# Reading a Helical Interface Through Single Mutations: A Minibinder Against Replication Initiator Protein A

The target is replication initiator protein A from Staphylococcus, shown here as a sequence that may be only one domain of it.

Target sequence: MNDKKLTYPNNHTNHSNHDNSNFNNEALKFQLLEELPQSIQNYLSNFEVTEIEIIKTVLLKAKTSFNNTIDSYYLLEDMEIEILHVLKRFKAILIQKNETVEAMQGYLMKSLKSEFAEMHTLNKRRDHLPITSLFNQ

Starting minibinder, the first baseline: SEPLPERARRMLRFFLRRYGFDLGEASDEEIDEALLDPNYDLDEVARKFEALVEGARSRGLTEYAETFAQVRRRILELRERRRAQ

Co-folded model of the target and the binder:
Amino acid sequence: MNDKKLTYPNNHTNHSNHDNSNFNNEALKFQLLEELPQSIQNYLSNFEVTEIEIIKTVLLKAKTSFNNTIDSYYLLEDMEIEILHVLKRFKAILIQKNETVEAMQGYLMKSLKSEFAEMHTLNKRRDHLPITSLFNQ
Amino acid sequence: SEPLPERARRMLRFFLRRYGFDLGEASDEEIDEALLDPNYDLDEVARKFEALVEGARSRGLTEYAETFAQVRRRILELRERRRAQ
Repeated sequence: MNDKKLTYPNNHTNHSNHDNSNFNNEALKFQLLEELPQSIQNYLSNFEVTEIEIIKTVLLKAKTSFNNTIDSYYLLEDMEIEILHVLKRFKAILIQKNETVEAMQGYLMKSLKSEFAEMHTLNKRRDHLPITSLFNQ
Repeated sequence: SEPLPERARRMLRFFLRRYGFDLGEASDEEIDEALLDPNYDLDEVARKFEALVEGARSRGLTEYAETFAQVRRRILELRERRRAQ
């Protein structure tokens, strides 16, 4: 059951540490990312493992928190484009302000929930468009 | 040949992308067809997965080692299909 979880190697030797670090790094990334939508997986694979852990945690908490506030339920796949837009803006802000993912977790949470709320509002408006507007196209 | 198990398929996609392939939303058949292109170095990909198998085995991570080995075997099968063409 728990043998799928990789651990960091001991850092006592530089020569084997380089090879072990690359293996653990990529395998840990796969373990963290394999269940996320493909485009999110692709984008996050370029972050460090510790950053991926934080972002994934915030993402799942934001999704759960948002879904608890509405009568609908969105999967990550339903919000894939919105999540990518937030993550790209987030990365740009981290670089611009020279901040860490760890320090900016609250900003990321707020950004995700705001984007989800906007998406949900637009979806509700589309669902209520009169049929006659579709026929005038 | 038999289809890869689901986790091995996801692993193949993930590591190919990390090796520089842009697979988009390709199906398993589309990935196999793309890898038959002789511009892709399947010997290098197989060596990379062999190193992953050995790394997982040395750490006692049996399920990872088997999954990496399944992917490596598929890469070798594609190499043989390419040589037969």

Every structure and every effect described below was computed by a structure prediction model, and none has been confirmed by experiment.

## Step 1: Arg17Glu

The first mutation replaced Arg17, in the binder's helix 1, with glutamate. The predicted effect was strongly negative, and the baseline stayed as it was. In the baseline, Arg17 lay against the target's Asn42 and formed a hydrogen bond with it. With Glu17 the model could not settle on a reliable placement, so there were no new contacts to read. A plausible inference is that a negative charge suits this spot poorly: Asn42 is neutral and offers no opposite charge to pair with.

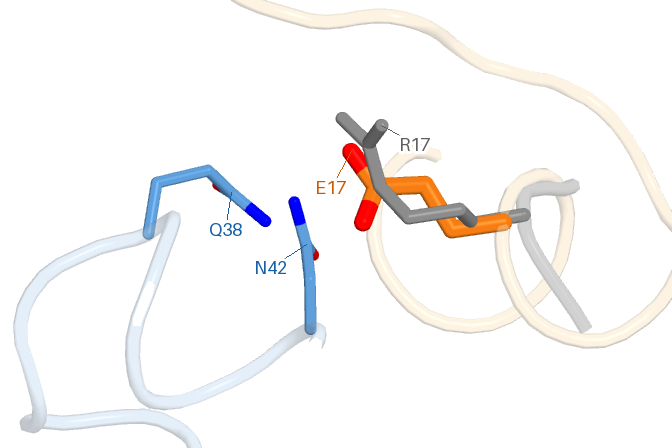
Close-up of Arg17Glu, with the old side chain in gray, the new one in orange and target residues Gln38 and Asn42 in blue; the variant is laid onto the earlier design's pose. These views use one predicted model apiece and draw its polar contacts as dashes; the text goes by what most predictions agree on, which may be fewer bonds.

## Step 2: Phe15Lys

Phe15, also in helix 1, was changed to lysine. This was predicted to be highly deleterious, so the mutation was dropped. The phenylalanine had rested against the target's Glu26. On charge alone, lysine might look attractive beside a glutamate, yet the model gave no dependable pose for the variant. The result suggests that the broad, nonpolar surface of the aromatic ring mattered more here than a possible charge pair.

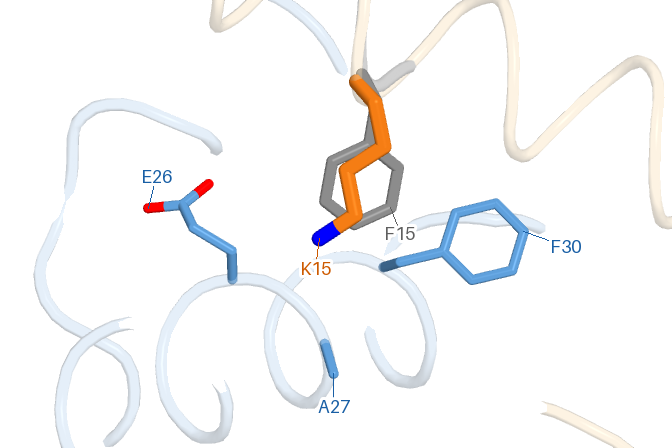
Close-up of Phe15Lys, showing target residues Glu26, Ala27 and Phe30, with the variant laid onto the earlier design's pose.

## Step 3: Arg18Glu

The next mutation gave Arg18 of helix 1 the opposite charge. It was predicted to impair binding, and the baseline was kept. Arg18 had been one of the busiest residues at the interface. It formed a salt bridge with the target's Glu26, hydrogen bonds to the side chains of Ser45 and Asn46, and another to the backbone of Ser45. It also sat near the target's Lys29, a like charge. No trustworthy pose was found for Glu18. The simplest inference is that a glutamate would repel Glu26 where the arginine had attracted it, and that any attraction to Lys29 did not make up for this.

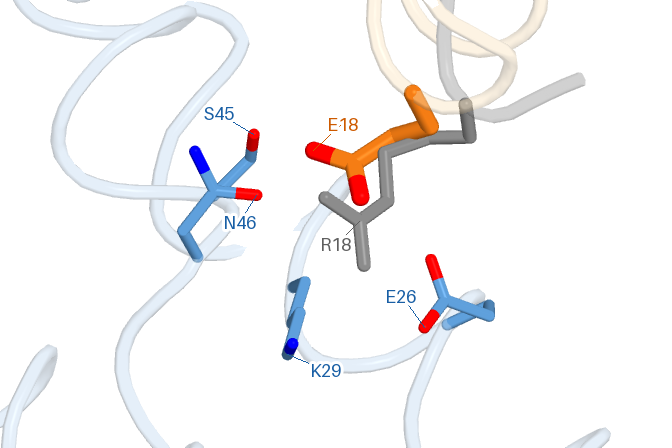
Close-up of Arg18Glu, showing target residues Glu26, Lys29, Ser45 and Asn46, with the variant laid onto the earlier design's pose.

## Step 4: Arg17Phe

Position 17 was mutated again, this time from arginine to phenylalanine. The variant came out ahead in the prediction and became the new baseline. Phe17 gave up the hydrogen bond to the target's Asn42 but kept its side chain against that residue. The pose shifted, and the binder's Phe14 lost its contact with the target's Gln41. It seems that a bulky, uncharged ring can serve this position better than a charged side chain, even at the cost of a hydrogen bond.

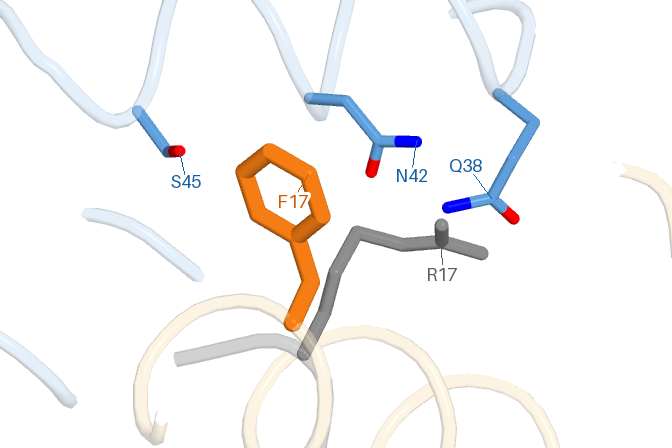
Close-up of Arg17Phe, showing target residues Gln38, Asn42 and Ser45.

## Step 5: Met11Val

With Phe17 in place, Met11 of helix 1 was changed to valine. The mutation was predicted to diminish binding and was not carried forward. Both side chains touched the target's Phe30, so the list of contacts at this position did not change. The pose moved, and the binder's Tyr64 even gained a hydrogen bond to the target's Glu34. Valine is shorter than methionine, and it probably covered less of the Phe30 ring.

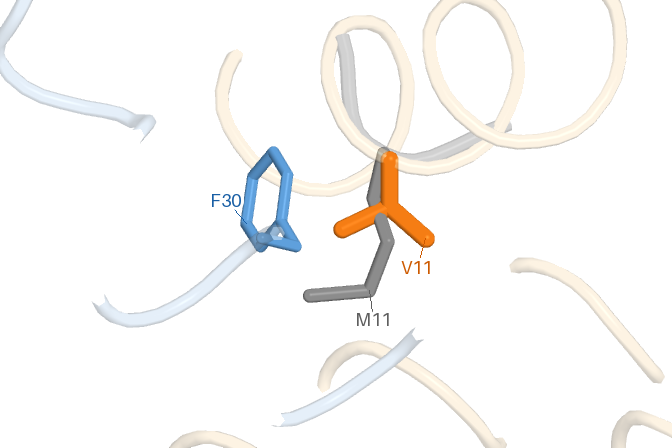
Close-up of Met11Val, showing target residue Phe30, with the old binder laid onto the new pose.

## Step 6: Arg18Lys

Arg18 was then replaced by lysine, which keeps the positive charge. Even so, the variant came out behind in the prediction, and the arginine stayed. Lys18 held on to the salt bridge with the target's Glu26 and the hydrogen bond to the backbone of Ser45, and it remained near Lys29. It lost the hydrogen bonds to the side chains of Ser45 and Asn46, along with the close contact against Ser45. Charge alone therefore appears not to be enough here; arginine's larger head group can form more hydrogen bonds at once.

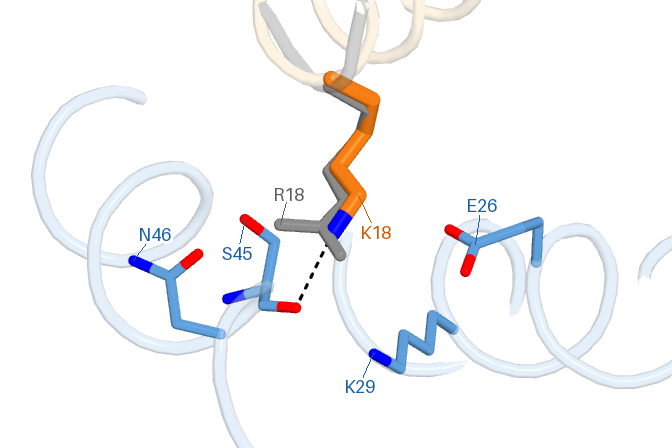
Close-up of Arg18Lys, showing target residues Glu26, Lys29, Ser45 and Asn46, with the old binder laid onto the new pose.

## Step 7: Arg7Phe

Near the start of helix 1, Arg7 was mutated to phenylalanine. The predicted effect was severely negative, and the baseline did not change. Arg7 had done two jobs, leaning on the target's Phe30 and forming a salt bridge with Glu34. Phenylalanine could in principle have replaced the first but not the second. The model reached no firm pose, so the new contacts are unknown, but losing the positive charge opposite Glu34 is a reasonable explanation.

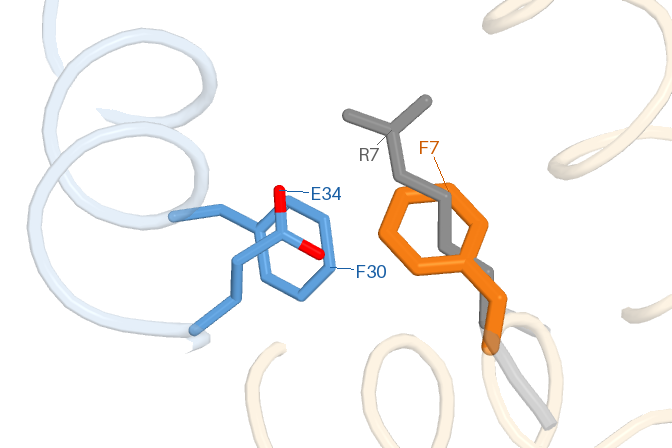
Close-up of Arg7Phe, showing target residues Phe30 and Glu34, with the variant laid onto the earlier design's pose.

## Step 8: Glu63Trp

This mutation moved to helix 4, where Glu63 became tryptophan. It was predicted to be close to neutral, and the baseline was retained. Neither side chain held a lasting contact with the target. Small changes appeared elsewhere: the binder's Arg7 reached the target's Glu34 more closely, Phe14 exchanged Leu33 for Gln41, and Tyr64 gained a hydrogen bond to Gln31. A large aromatic residue probably adds little where it has no steady partner.

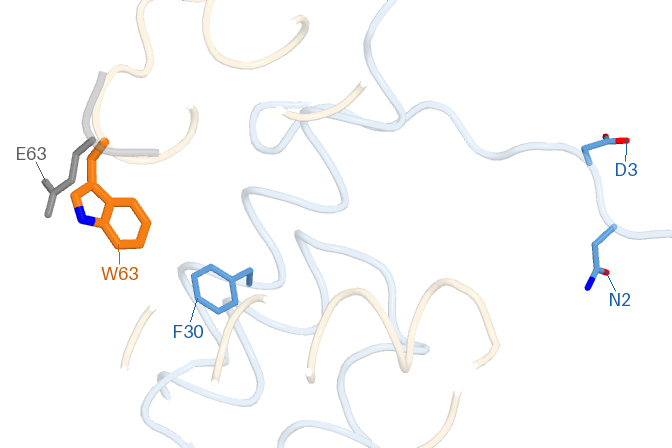
Close-up of Glu63Trp, showing target residues Asn2, Asp3 and Phe30.

## Step 9: Phe14Val

Back in helix 1, Phe14 was cut down to valine. The variant was predicted to bind far less well, so Phe14 remained. In the baseline this ring touched four target residues: Lys29, Phe30, Leu33 and Ser45. No reliable pose emerged with Val14. Valine is nonpolar too, which points to size as the likely problem, since it is too small to reach so many neighbors.

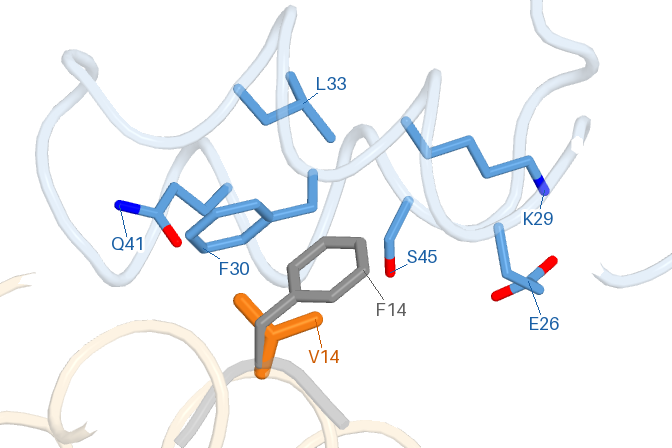
Close-up of Phe14Val, showing target residues Glu26, Lys29, Phe30, Leu33, Gln41 and Ser45, with the variant laid onto the earlier design's pose.

## Step 10: Phe17Tyr

Phe17, introduced in step 4, was changed to tyrosine, which adds a single hydroxyl group. The prediction showed practically no difference, and phenylalanine was kept. Both rings lay against the target's Asn42, and the hydroxyl brought no new contact. The shared aromatic ring is probably what counts here.

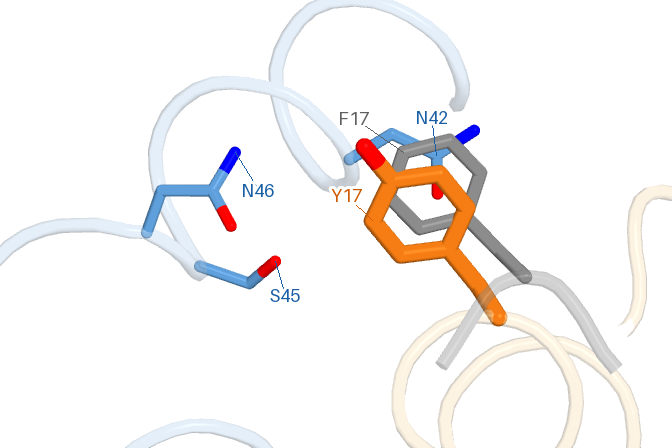
Close-up of Phe17Tyr, showing target residues Asn42, Ser45 and Asn46.

## Step 11: Met11Tyr

Position 11 was tested with a much bulkier residue, tyrosine. This was predicted to be strongly deleterious, and Met11 stayed. The methionine had been in contact with the target's Phe30. An aromatic pair might sound appealing on paper, but the model found no pose it could support. Tyrosine is larger and more rigid than methionine, so it may simply not have fitted.

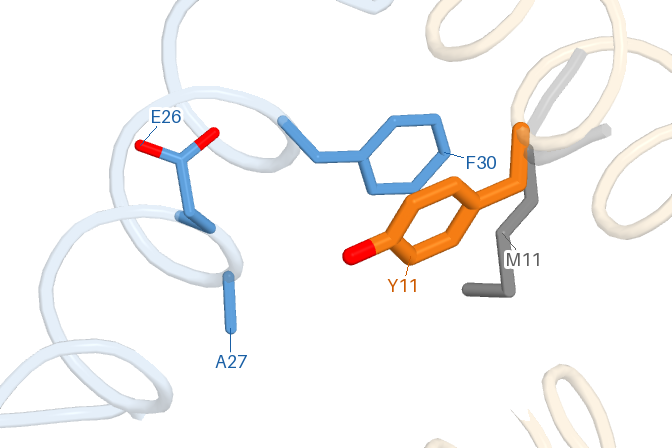
Close-up of Met11Tyr, showing target residues Glu26, Ala27 and Phe30, with the variant laid onto the earlier design's pose.

## Step 12: Phe15Val

Phe15 was mutated to valine, a nonpolar residue this time. Binding was again predicted to suffer badly, and the baseline held. Phe15 had touched the target's Glu26 and Phe30, whereas Val15 kept no steady contact at all. A new contact between the binder's Phe14 and the target's Gln41 did not compensate. Valine was probably too small to reach the target from this position.

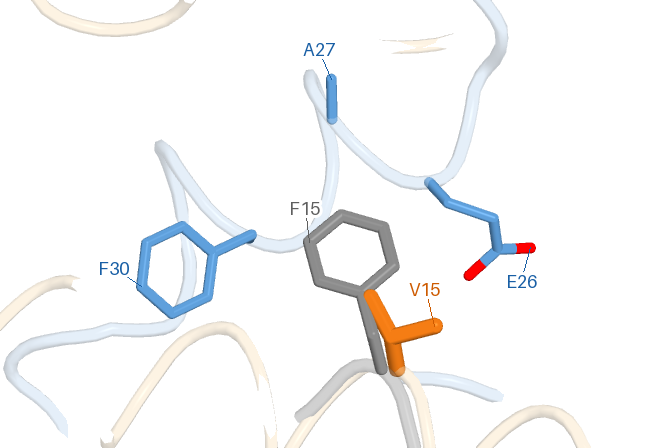
Close-up of Phe15Val, showing target residues Glu26, Ala27 and Phe30.

## Step 13: Met11Leu

Met11 was next replaced by leucine. The mutation was predicted to improve binding, and Leu11 joined Phe17 in the new baseline. Leucine kept the contact with the target's Phe30, but the pose shifted around it. The binder's Phe15 gained contacts with the target's Phe23 and Ala27, and Phe14 exchanged Leu33 for Gln41. In return, the binder's Ala56 and Arg59 let go of Phe23. Leucine's compact, branched shape may suit Phe30 well, though the shift makes it hard to separate that from the gains at Phe15.

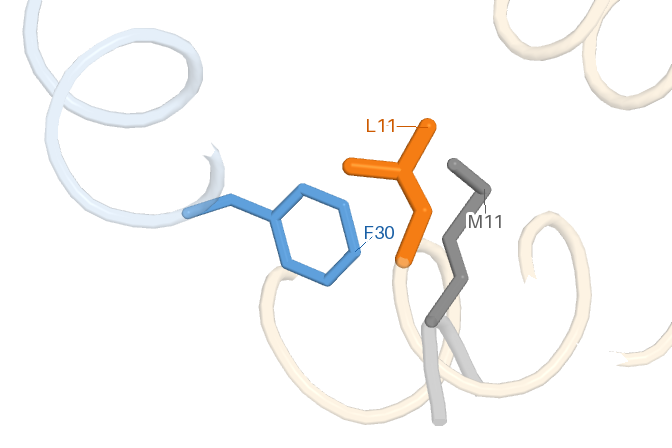
Close-up of Met11Leu, showing target residue Phe30.

## Step 14: Arg13Gly

Arg13, in helix 1 but without a steady contact to the target, was changed to glycine. The predicted effect was heavily negative, and the baseline was unchanged. Gly13 made no contact either, and the only listed difference was a gain, between the binder's Phe14 and the target's Leu33. The contacts therefore do not explain the result. Glycine is known to make helices more flexible, so a less stable helix 1 is one possible cause.

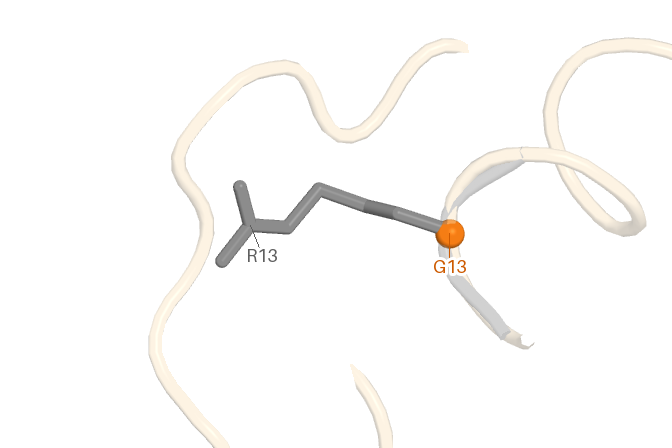
Close-up of Arg13Gly, with no target residue close enough to be drawn.

## Step 15: Tyr19Ala

Tyr19, also in helix 1, was trimmed to alanine. The outcome was predicted to be about neutral, and Tyr19 was kept. The tyrosine had made only slight contact with the target's Phe23 and Glu26, and alanine made none that lasted. As the pose shifted, the binder's Phe14 reached the target's Leu33, and the binder's Glu44 no longer sat near Asp19, a like charge. With so little contact to begin with, there was probably little to lose.

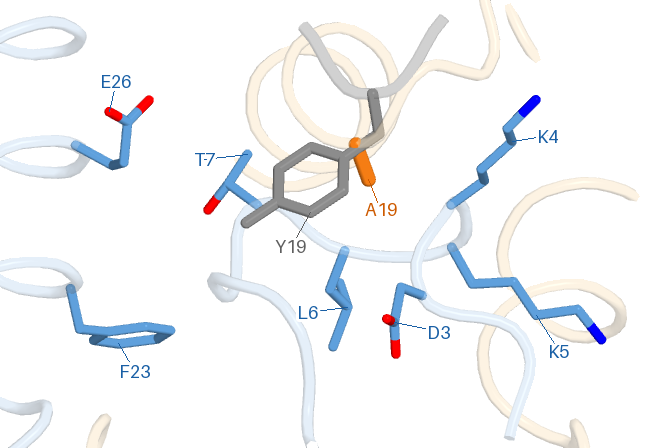
Close-up of Tyr19Ala, showing target residues Asp3, Lys4, Lys5, Leu6, Thr7, Phe23 and Glu26.

## Step 16: Asp22Ser

Asp22, in a loop of the binder, was changed to serine. The variant fell far behind in the prediction and was set aside. Asp22 had no steady contact with the target, and the model offered no dependable pose for Ser22. Nothing at the interface accounts for this. The aspartate's charge may support the binder's own fold, but that is a guess.

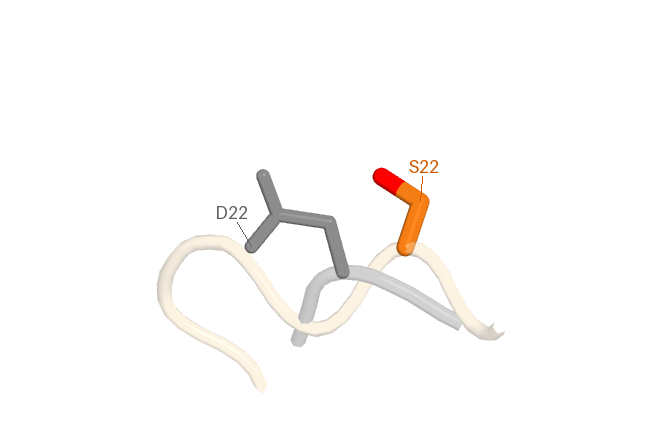
Close-up of Asp22Ser, with the variant laid onto the earlier design's pose and no target residue close enough to be drawn.

## Step 17: Gln85Ala

The binder's last residue, Gln85, was mutated to alanine. Binding was predicted to be greatly diminished, and the baseline stood. Neither side chain had a steady contact with the target. The pose shifted, however, and three contacts disappeared elsewhere: the binder's Arg7 with the target's Phe30, Lys48 with Asp19, and Tyr64 with Glu34. These losses fit the weaker prediction, but why a change at the chain's end should cause them is unclear.

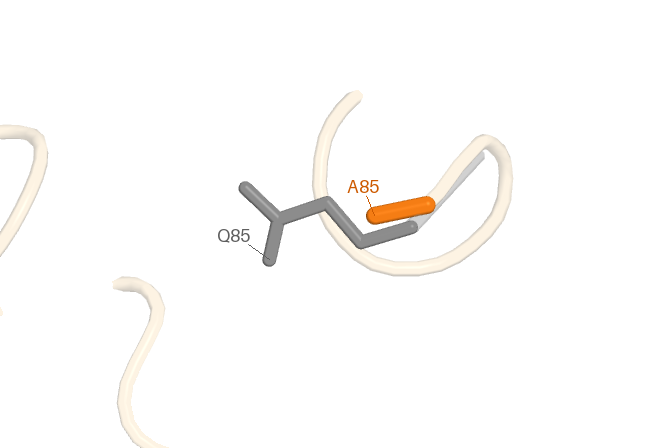
Close-up of Gln85Ala, with the old binder laid onto the new pose and no target residue close enough to be drawn.

## The Final Design

The best design overall was the baseline set in step 13, which carries Arg17Phe and Met11Leu. It was predicted to be far better than the starting design, and its modelled interface was a confident one.

Final sequence: SEPLPERARRLLRFFLFRYGFDLGEASDEEIDEALLDPNYDLDEVARKFEALVEGARSRGLTEYAETFAQVRRRILELRERRRAQ

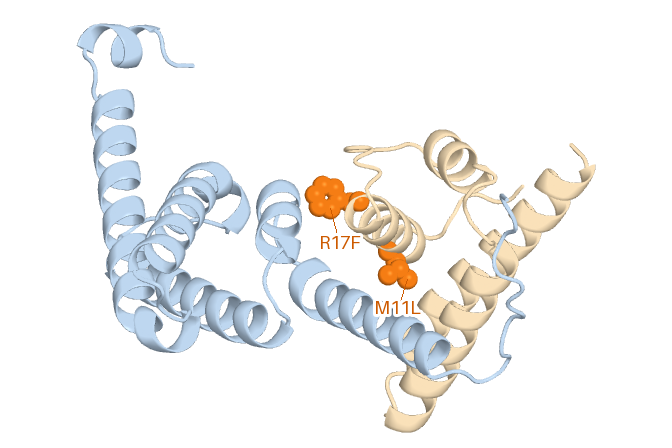
The whole final complex, with the target in pale blue, the binder in pale orange and the side chains that differ from the start as orange spheres.

## What This Target Wants from a Binder

The predictions favor a binder whose helix 1 carries most of the interface. Positions 14 and 15 call for large aromatic side chains against the target's surface around Phe23, Glu26, Ala27, Phe30 and Ser45. Valine was predicted to be much worse at both, and lysine failed at 15 as well. Position 11, facing the target's Phe30, favors a mid-sized nonpolar residue: leucine was predicted to be best, ahead of methionine, with valine behind and tyrosine far behind.

Position 17, beside the target's Asn42, favors an aromatic ring. Phenylalanine and tyrosine were about equal, arginine was weaker and glutamate much worse. Two positions call for arginine: 18, where it pairs with Glu26 and also bonds to Ser45 and Asn46, and 7, where it pairs with Glu34. Lysine only partly replaced Arg18, and Arg7 was tested only against phenylalanine. Arg10 forms a similar salt bridge with Glu34 in the model, but it was never mutated. Nor were Lys48, Phe49, Leu52, Tyr64 and Phe68, which add contacts from helices 3 and 4.

The predictions advise against negative charge at positions 17 and 18, and against shrinking the aromatic residues at 14 and 15. Positions 19 and 63 appeared tolerant of the one change tried at each. Lack of contact did not guarantee tolerance, though: mutations at 13, 22 and 85 were all predicted to be costly, for reasons the contacts do not settle.